Scientist: The target is bacterial ribosomal-protein-alanine N-acetyltransferase: MDKKSFATIRKFKTEDINKILEIEEQAFPKTAYSKQTFLNYGTSLPDTFIVMETGDDIVGYIIFDRGGHIHSTAVKRTYRMKGFGRILFMHAVKCVGEKLWLEVRSKNSGAIAFYKKLGMKITGKIPNYYGKDDALIMEISHKYYH

The starting minibinder is: MKERKIVEVLLRVEDEGGNAKWVILTIELTPRLPLPHVKLIIYARERYYKEKGFKVEVPKIEI

Colleague: All the structures and binding effects here are computed predictions, not laboratory measurements.

Scientist: Does the swap A44L make the binder hold the target better?

Colleague: Yes, predicted binding goes up. In the binder's helix, A44 touches only target L45, while leucine also reaches target Y41 and H71. The larger nonpolar side chain probably fills space that alanine leaves empty. Binder T30 loses its hydrogen bond to the target T31 backbone, and binder H37 comes away from target H71. This mutant becomes the reference, the best design so far, on which further swaps are made.

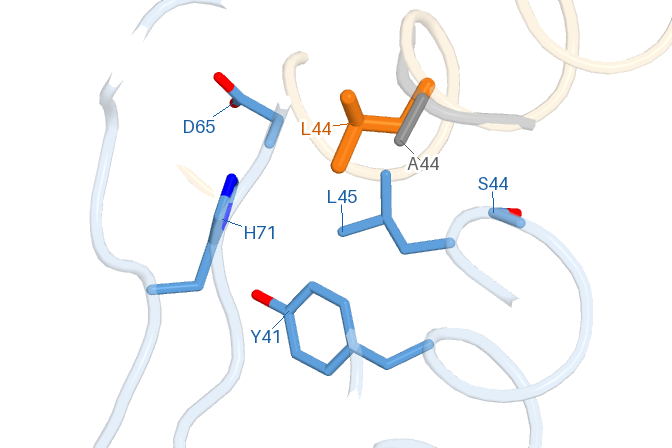
A44L near target Y41, L45 and H71, with the old side chain gray, the new one orange and target residues blue. In every panel, a dashed line is a polar contact in that particular model; some don't hold up in repeat predictions, and the text doesn't count them.

Scientist: Imagine a mutant that differs from the reference only by R45Y. How does its affinity compare?

Colleague: It is predicted to be far lower, so arginine stays. From the helix, binder R45 lies against target T43 and hydrogen-bonds to target S44. With tyrosine, no reliable bound arrangement emerges. A rigid ring may be unable to follow this polar surface as a long, flexible arginine does.

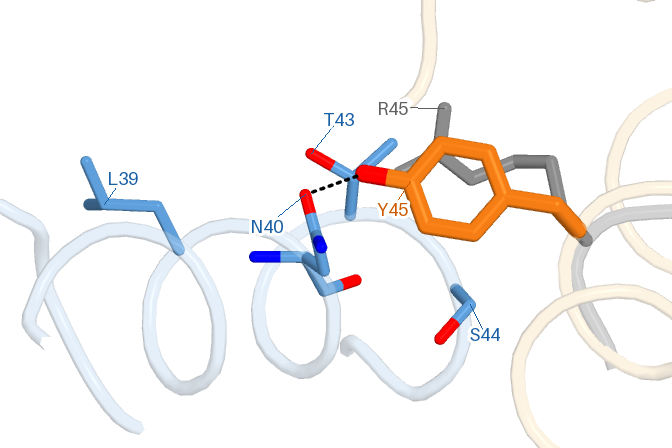
R45Y beside target L39, N40, T43 and S44.

Scientist: True or false: L25F together with R45L weakens the binder.

Colleague: True, predicted binding is much weaker, and neither is kept. Binder L25, in the second strand, only grazes target N40, and leucine at binder position 45 cannot supply arginine's side-chain hydrogen bond to target S44. The mutant has no convincing placement on the target. Losing arginine is a plausible cause, but L25F could contribute.

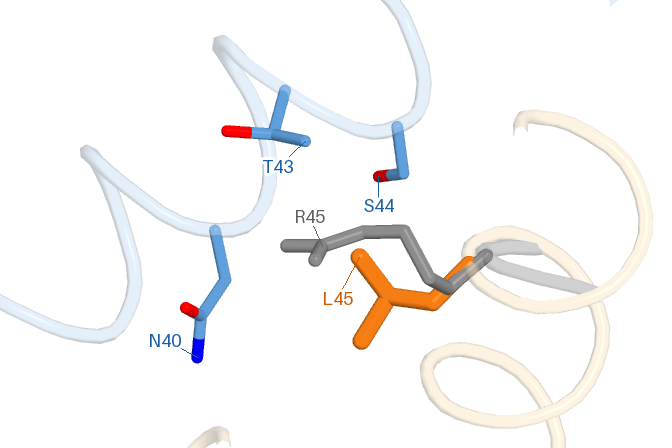
R45L beside target N40, T43 and S44.

Scientist: Is H37K a gain-of-affinity swap?

Colleague: Yes, modelled affinity improves, making this the reference. Binder H37, early in the helix, hydrogen-bonds to target Y41 and Y129. Lysine instead bonds to target Y33 and the H71 backbone, and its positive tip forms a salt bridge with target E103. Binder R32 also gains a backbone hydrogen bond to target Y33. New bonds need not be the cause, though: histidine may simply fit this spot poorly.

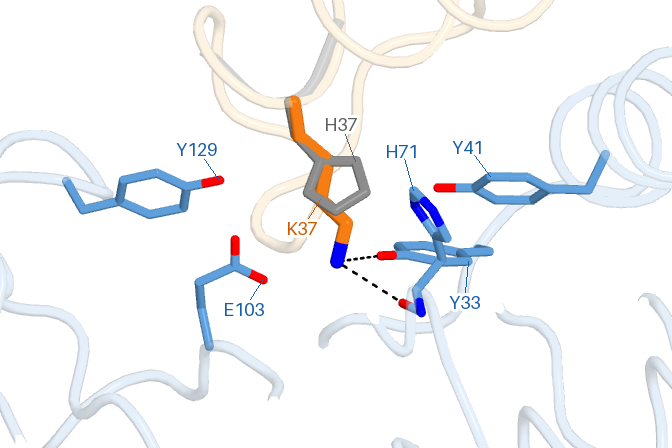
H37K among target Y33, Y41, H71, E103 and Y129.

Scientist: Are K2N and I41M together harmful or helpful to the complex?

Colleague: Neither; the prediction is roughly neutral, and the reference stands. Binder position 2 is in a loop with no lasting target contact either way. In the helix, I41 rests on target Y41, and methionine extends that to target T37 and N40, while binder R32 loses its backbone bond to target Y33. Touching more residues brings no clear net benefit here.

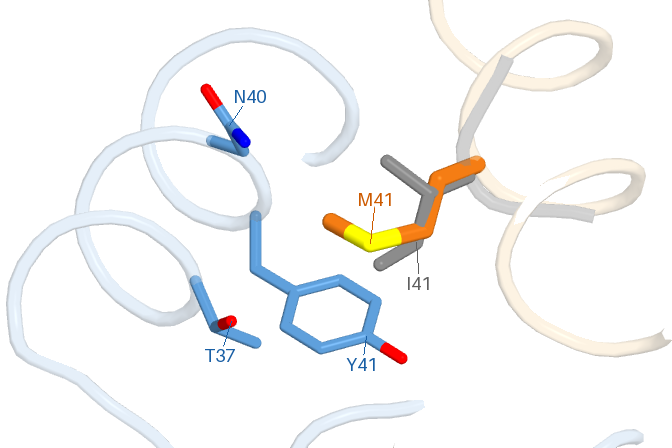
I41M beside target T37, N40 and Y41.

Scientist: Does combining K2N, L33F and I41M make it bind better?

Colleague: Yes, computed binding rises, and all three enter the reference. Binder L33, in the loop before the helix, touches target Y33; phenylalanine spans target Y33, T37 and Y41. Binder M41 meets target N40 and Y41. Binder K37 gains contact with target Y129 but loses its bond to the H71 backbone, and binder R32 loses its backbone bond to target Y33. Since the other two swaps are neutral as a pair, L33F appears to make the difference, probably because its broad ring suits this tyrosine-rich patch.

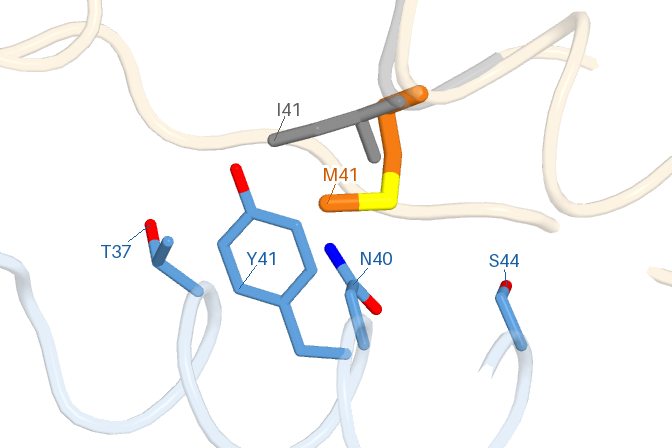
I41M with target T37, N40, Y41 and S44.

Scientist: Picture the reference with E28M, F33L and L44A. What happens to affinity?

Colleague: It is expected to fall steeply, so the mutant is dropped. Binder E28, in the second strand, touches and hydrogen-bonds to target S34, a role methionine suits poorly. The other swaps shrink the side chains covering target Y33, T37, Y41 and L45. No dependable complex emerges, and the blame cannot be divided among the three.

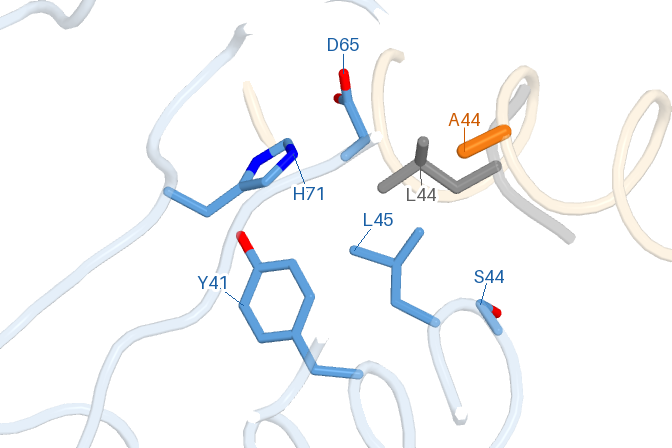
L44A, with the mutant laid onto the earlier design's pose, near target Y41, L45 and H71.

Scientist: True or false: P31E, R45N and Y48W together make a weaker binder.

Colleague: True, it is predicted to weaken, and none is kept. Binder loop residue P31 rests on target T31. Glutamate instead touches target Y130 and forms a salt bridge with target R105, but also approaches the like-charged target D133. Binder N45 only skims target N40, T43 and S44, without arginine's hydrogen bond. In the helix, W48 covers target S44 and P46 as tyrosine does, while binder P34 loses target Y130. Charge repulsion or the shortened side chain at 45 could outweigh the salt bridge.

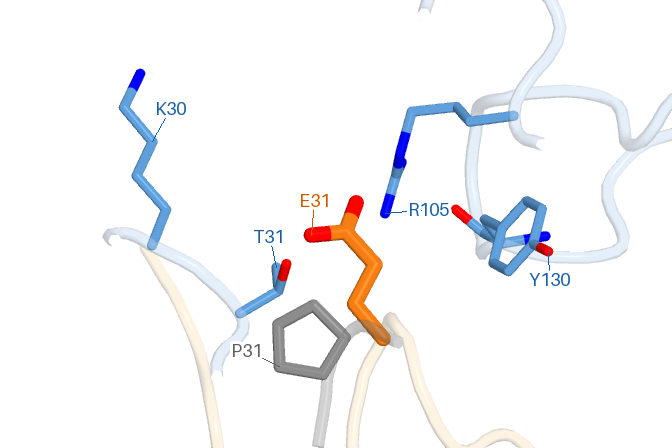
P31E near target K30, T31, R105 and Y130.

Scientist: Does E28G bring a gain in affinity?

Colleague: No, it sharply reduces predicted affinity, so E28 stays. Glycine has no side chain to lie against target S34 or accept a hydrogen bond from it, and the binder can no longer be placed with confidence. Glycine may also loosen the strand, so both contact and fold could suffer.

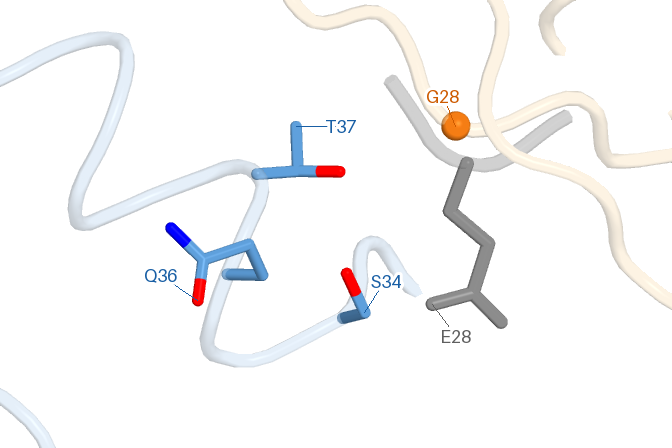
E28G beside target S34, Q36 and T37.

Scientist: Is M41T harmful or helpful?

Colleague: Neither, by the prediction, and the reference keeps methionine. Binder M41 lies against target N40 and Y41, whereas the shorter threonine just brushes N40. Binder P31 also loses target T31, and binder R32 its hydrogen bond to target S72. Packing from binder position 41 seems to contribute little.

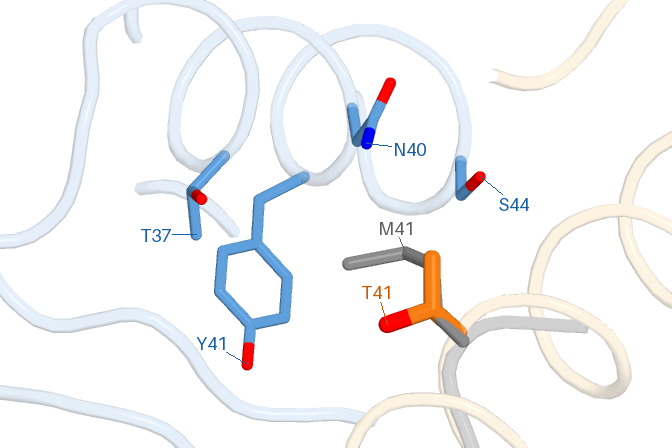
M41T beside target T37, N40, Y41 and S44.

Scientist: Do T26S and R45T together improve binding?

Colleague: No, modelled binding is worse, and both are set aside. In the second strand, serine preserves T26's contact with target Q36 and its backbone hydrogen bond to target N40. Binder T45 still bonds to target S44 but misses target T43. Binder L25 gains target N40 and T43, while binder P31 loses target T31 and binder Y48 loses target S44. A hydrogen bond alone may not replace arginine's reach, although neither swap is isolated.

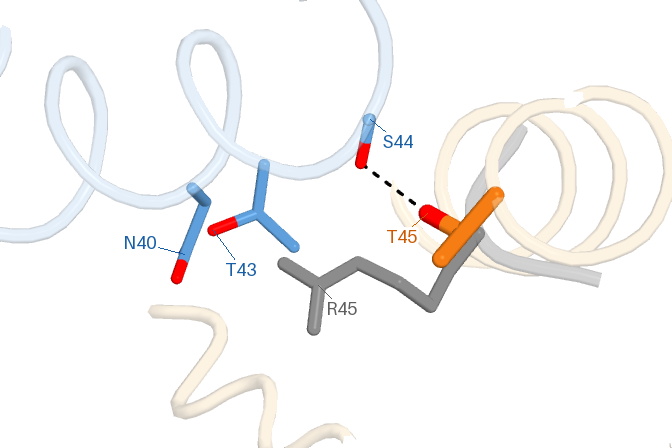
R45T near target N40, T43 and S44.

Scientist: Suppose the only change is K37G. How does affinity compare with the reference?

Colleague: Predicted affinity is comparable, and lysine stays. Glycine gives up the salt bridge to target E103, the hydrogen bond to target Y33 and the contact with target Y129, with nothing steady in return. Those interactions therefore look dispensable, and the earlier H37K gain may owe more to removing histidine than to adding lysine.

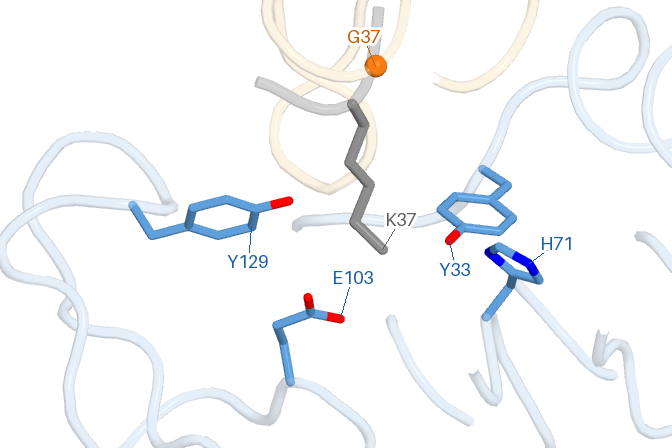
K37G among target Y33, H71, E103 and Y129.

Scientist: True or false: I27F weakens binding.

Colleague: True, the predicted loss is large, so isoleucine remains. Either residue at this second-strand position makes only glancing contact with target N40, so the contacts don't explain it. Perhaps the bulky ring disturbs the binder's own packing.

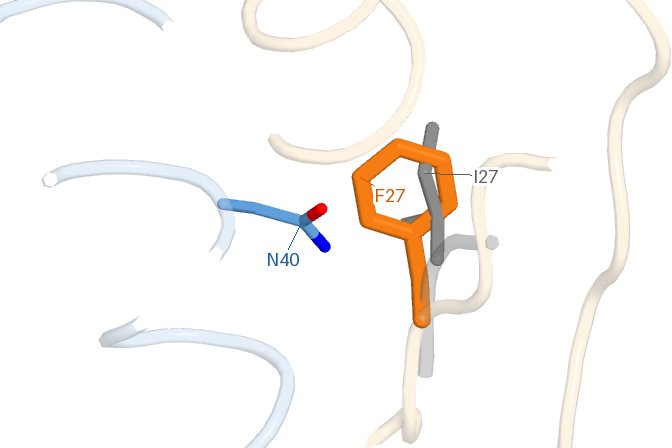
I27F beside target N40.

Scientist: Is R32L an affinity-raising swap?

Colleague: No, computed affinity drops greatly, and arginine is retained. From its loop, binder R32 forms a salt bridge with target E24, lies against target F28, T31 and Y33, and hydrogen-bonds to target S72 and the T31 backbone. The leucine mutant finds no trustworthy binding position. This site seems to need both a long hydrocarbon stem and a charged tip, and leucine offers only a shorter nonpolar surface.

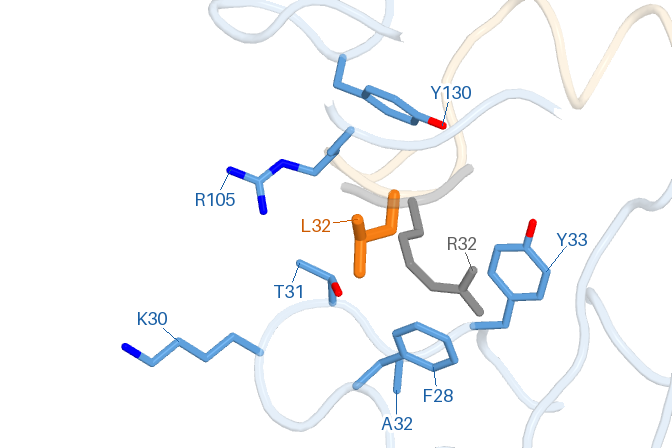
R32L, with the mutant laid onto the earlier design's pose, near target F28, T31 and Y33.

Scientist: Do G17K and P59V together harm or help the complex?

Colleague: They are predicted to help, and both join the reference. Binder position 17 is in a loop and 59 in the third strand, and neither holds a target contact before or after. Binder P31 loses target T31, binder R32 its bond to target S72, and binder P34 its contact with target Y130, so the contacts don't account for the gain. Valine generally suits a strand better than proline and might steady the fold, but either swap could be responsible.

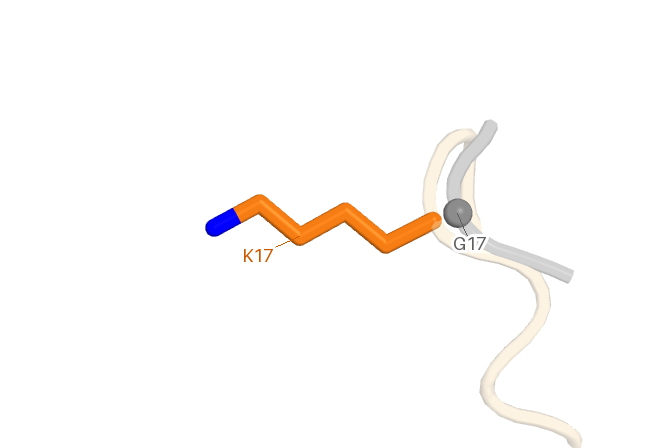
G17K, with no target residue close enough to be drawn.

Scientist: Does L11F make it bind better?

Colleague: No, predicted binding stays about the same, and leucine is kept. Neither side chain at this first-strand position consistently meets the target, so the ring adds nothing to the interface.

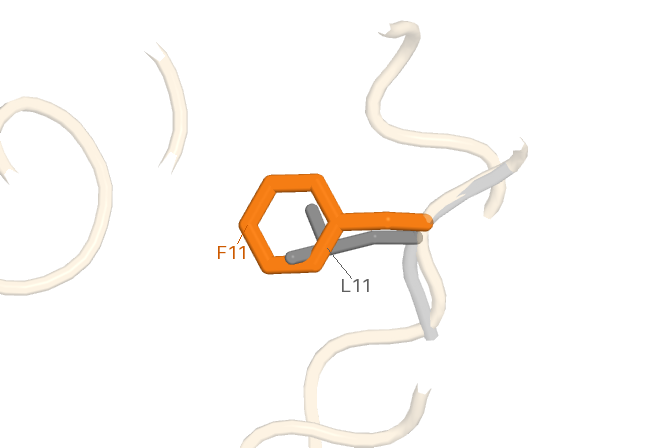
L11F, with no target residue near enough to show.

Scientist: Imagine the reference with just N2A and K50R. Where does affinity land?

Colleague: It is computed to be roughly unchanged, so neither is adopted. Binder loop position 2 and helix position 50 have no persistent target contact in either form, and K50R preserves the positive charge.

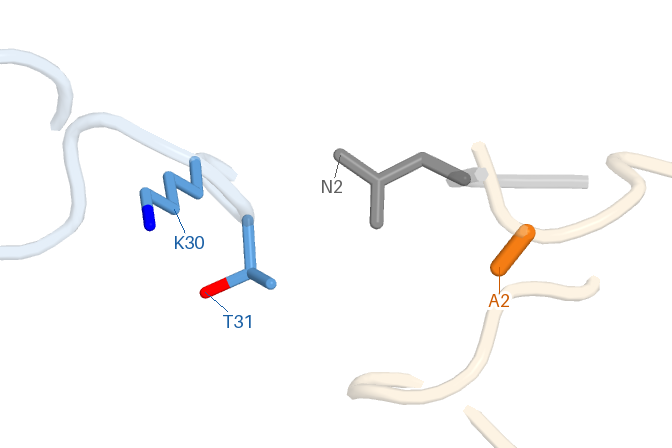
N2A with target K30 and T31.

Scientist: True or false: R45V makes a weaker binder.

Colleague: True, modelled binding weakens, and the reference holds. Valine loses arginine's contact with target T43 and its hydrogen bond to target S44, which it now scarcely reaches. A short, branched, nonpolar side chain seems a poor match for these hydroxyl-bearing residues, and valine is also less favorable in a helix.

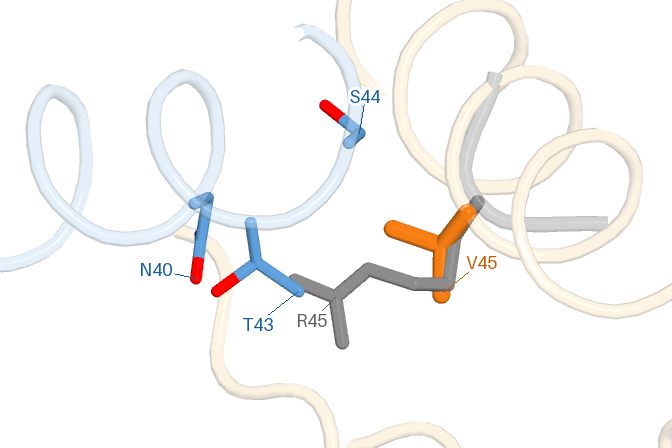
R45V near target N40, T43 and S44.

Scientist: Is L40N with R45N a gain in affinity?

Colleague: No, the pair lowers predicted affinity and is not kept. Binder L40, in the helix, rests against target H71, while asparagine only grazes target H69 and H71. Binder N45 skims target T43 and S44 without the hydrogen bond. Binder L44 gains contact with target Y41, apparently too little to compensate, and either swap could drive the loss.

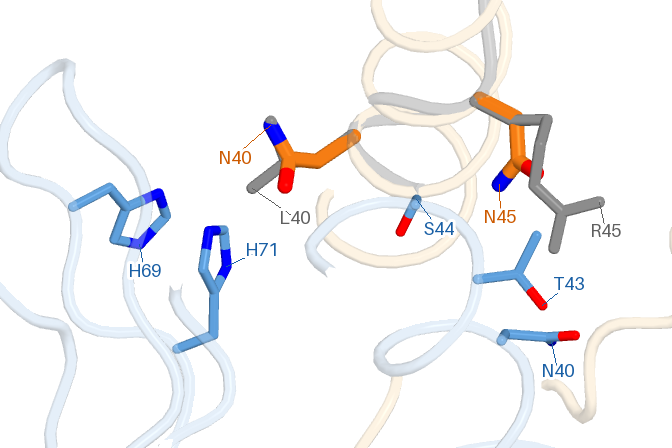
R45N and L40N near target N40, T43, S44, H69 and H71.

Scientist: Which design comes out best overall?

Colleague: The one carrying K2N, G17K, L33F, H37K, I41M, A44L and P59V. It is predicted to bind far better than the start, with a confidently modelled interface. Its sequence is: MNERKIVEVLLRVEDEKGNAKWVILTIELTPRFPLPKVKLMIYLRERYYKEKGFKVEVVKIEI

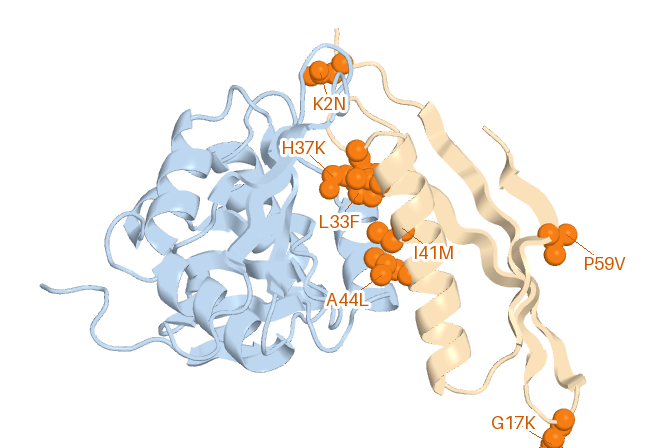
The whole final complex, with the target pale blue, the binder pale orange and side chains that differ from the start as orange spheres.

Scientist: So what does this target want from a binder?

Colleague: The predictions favor long polar side chains at three binder positions: arginine at 32 to pair with target E24 and lie along F28, T31 and Y33; glutamate at 28 to bond with target S34; and arginine at 45 to reach target T43 and S44. They also favor an aromatic ring at binder 33 against target Y33, T37 and Y41, and leucine over alanine at binder 44 against target L45.

Around these, the backbone of binder T26 bonds to target N40, binder P34 and P36 meet target Y129, binder L40 meets target H71, and binder Y48 covers target S44 and P46, though no mutant isolates their worth. Binder position 41 is tolerant, and 37 does about as well with glycine as with lysine, which outperforms histidine.

The predictions argue against replacing either key arginine, against glycine at binder 28 and against phenylalanine at binder 27. They also favor keeping binder K17 and V59 together, even though neither steadily touches the target.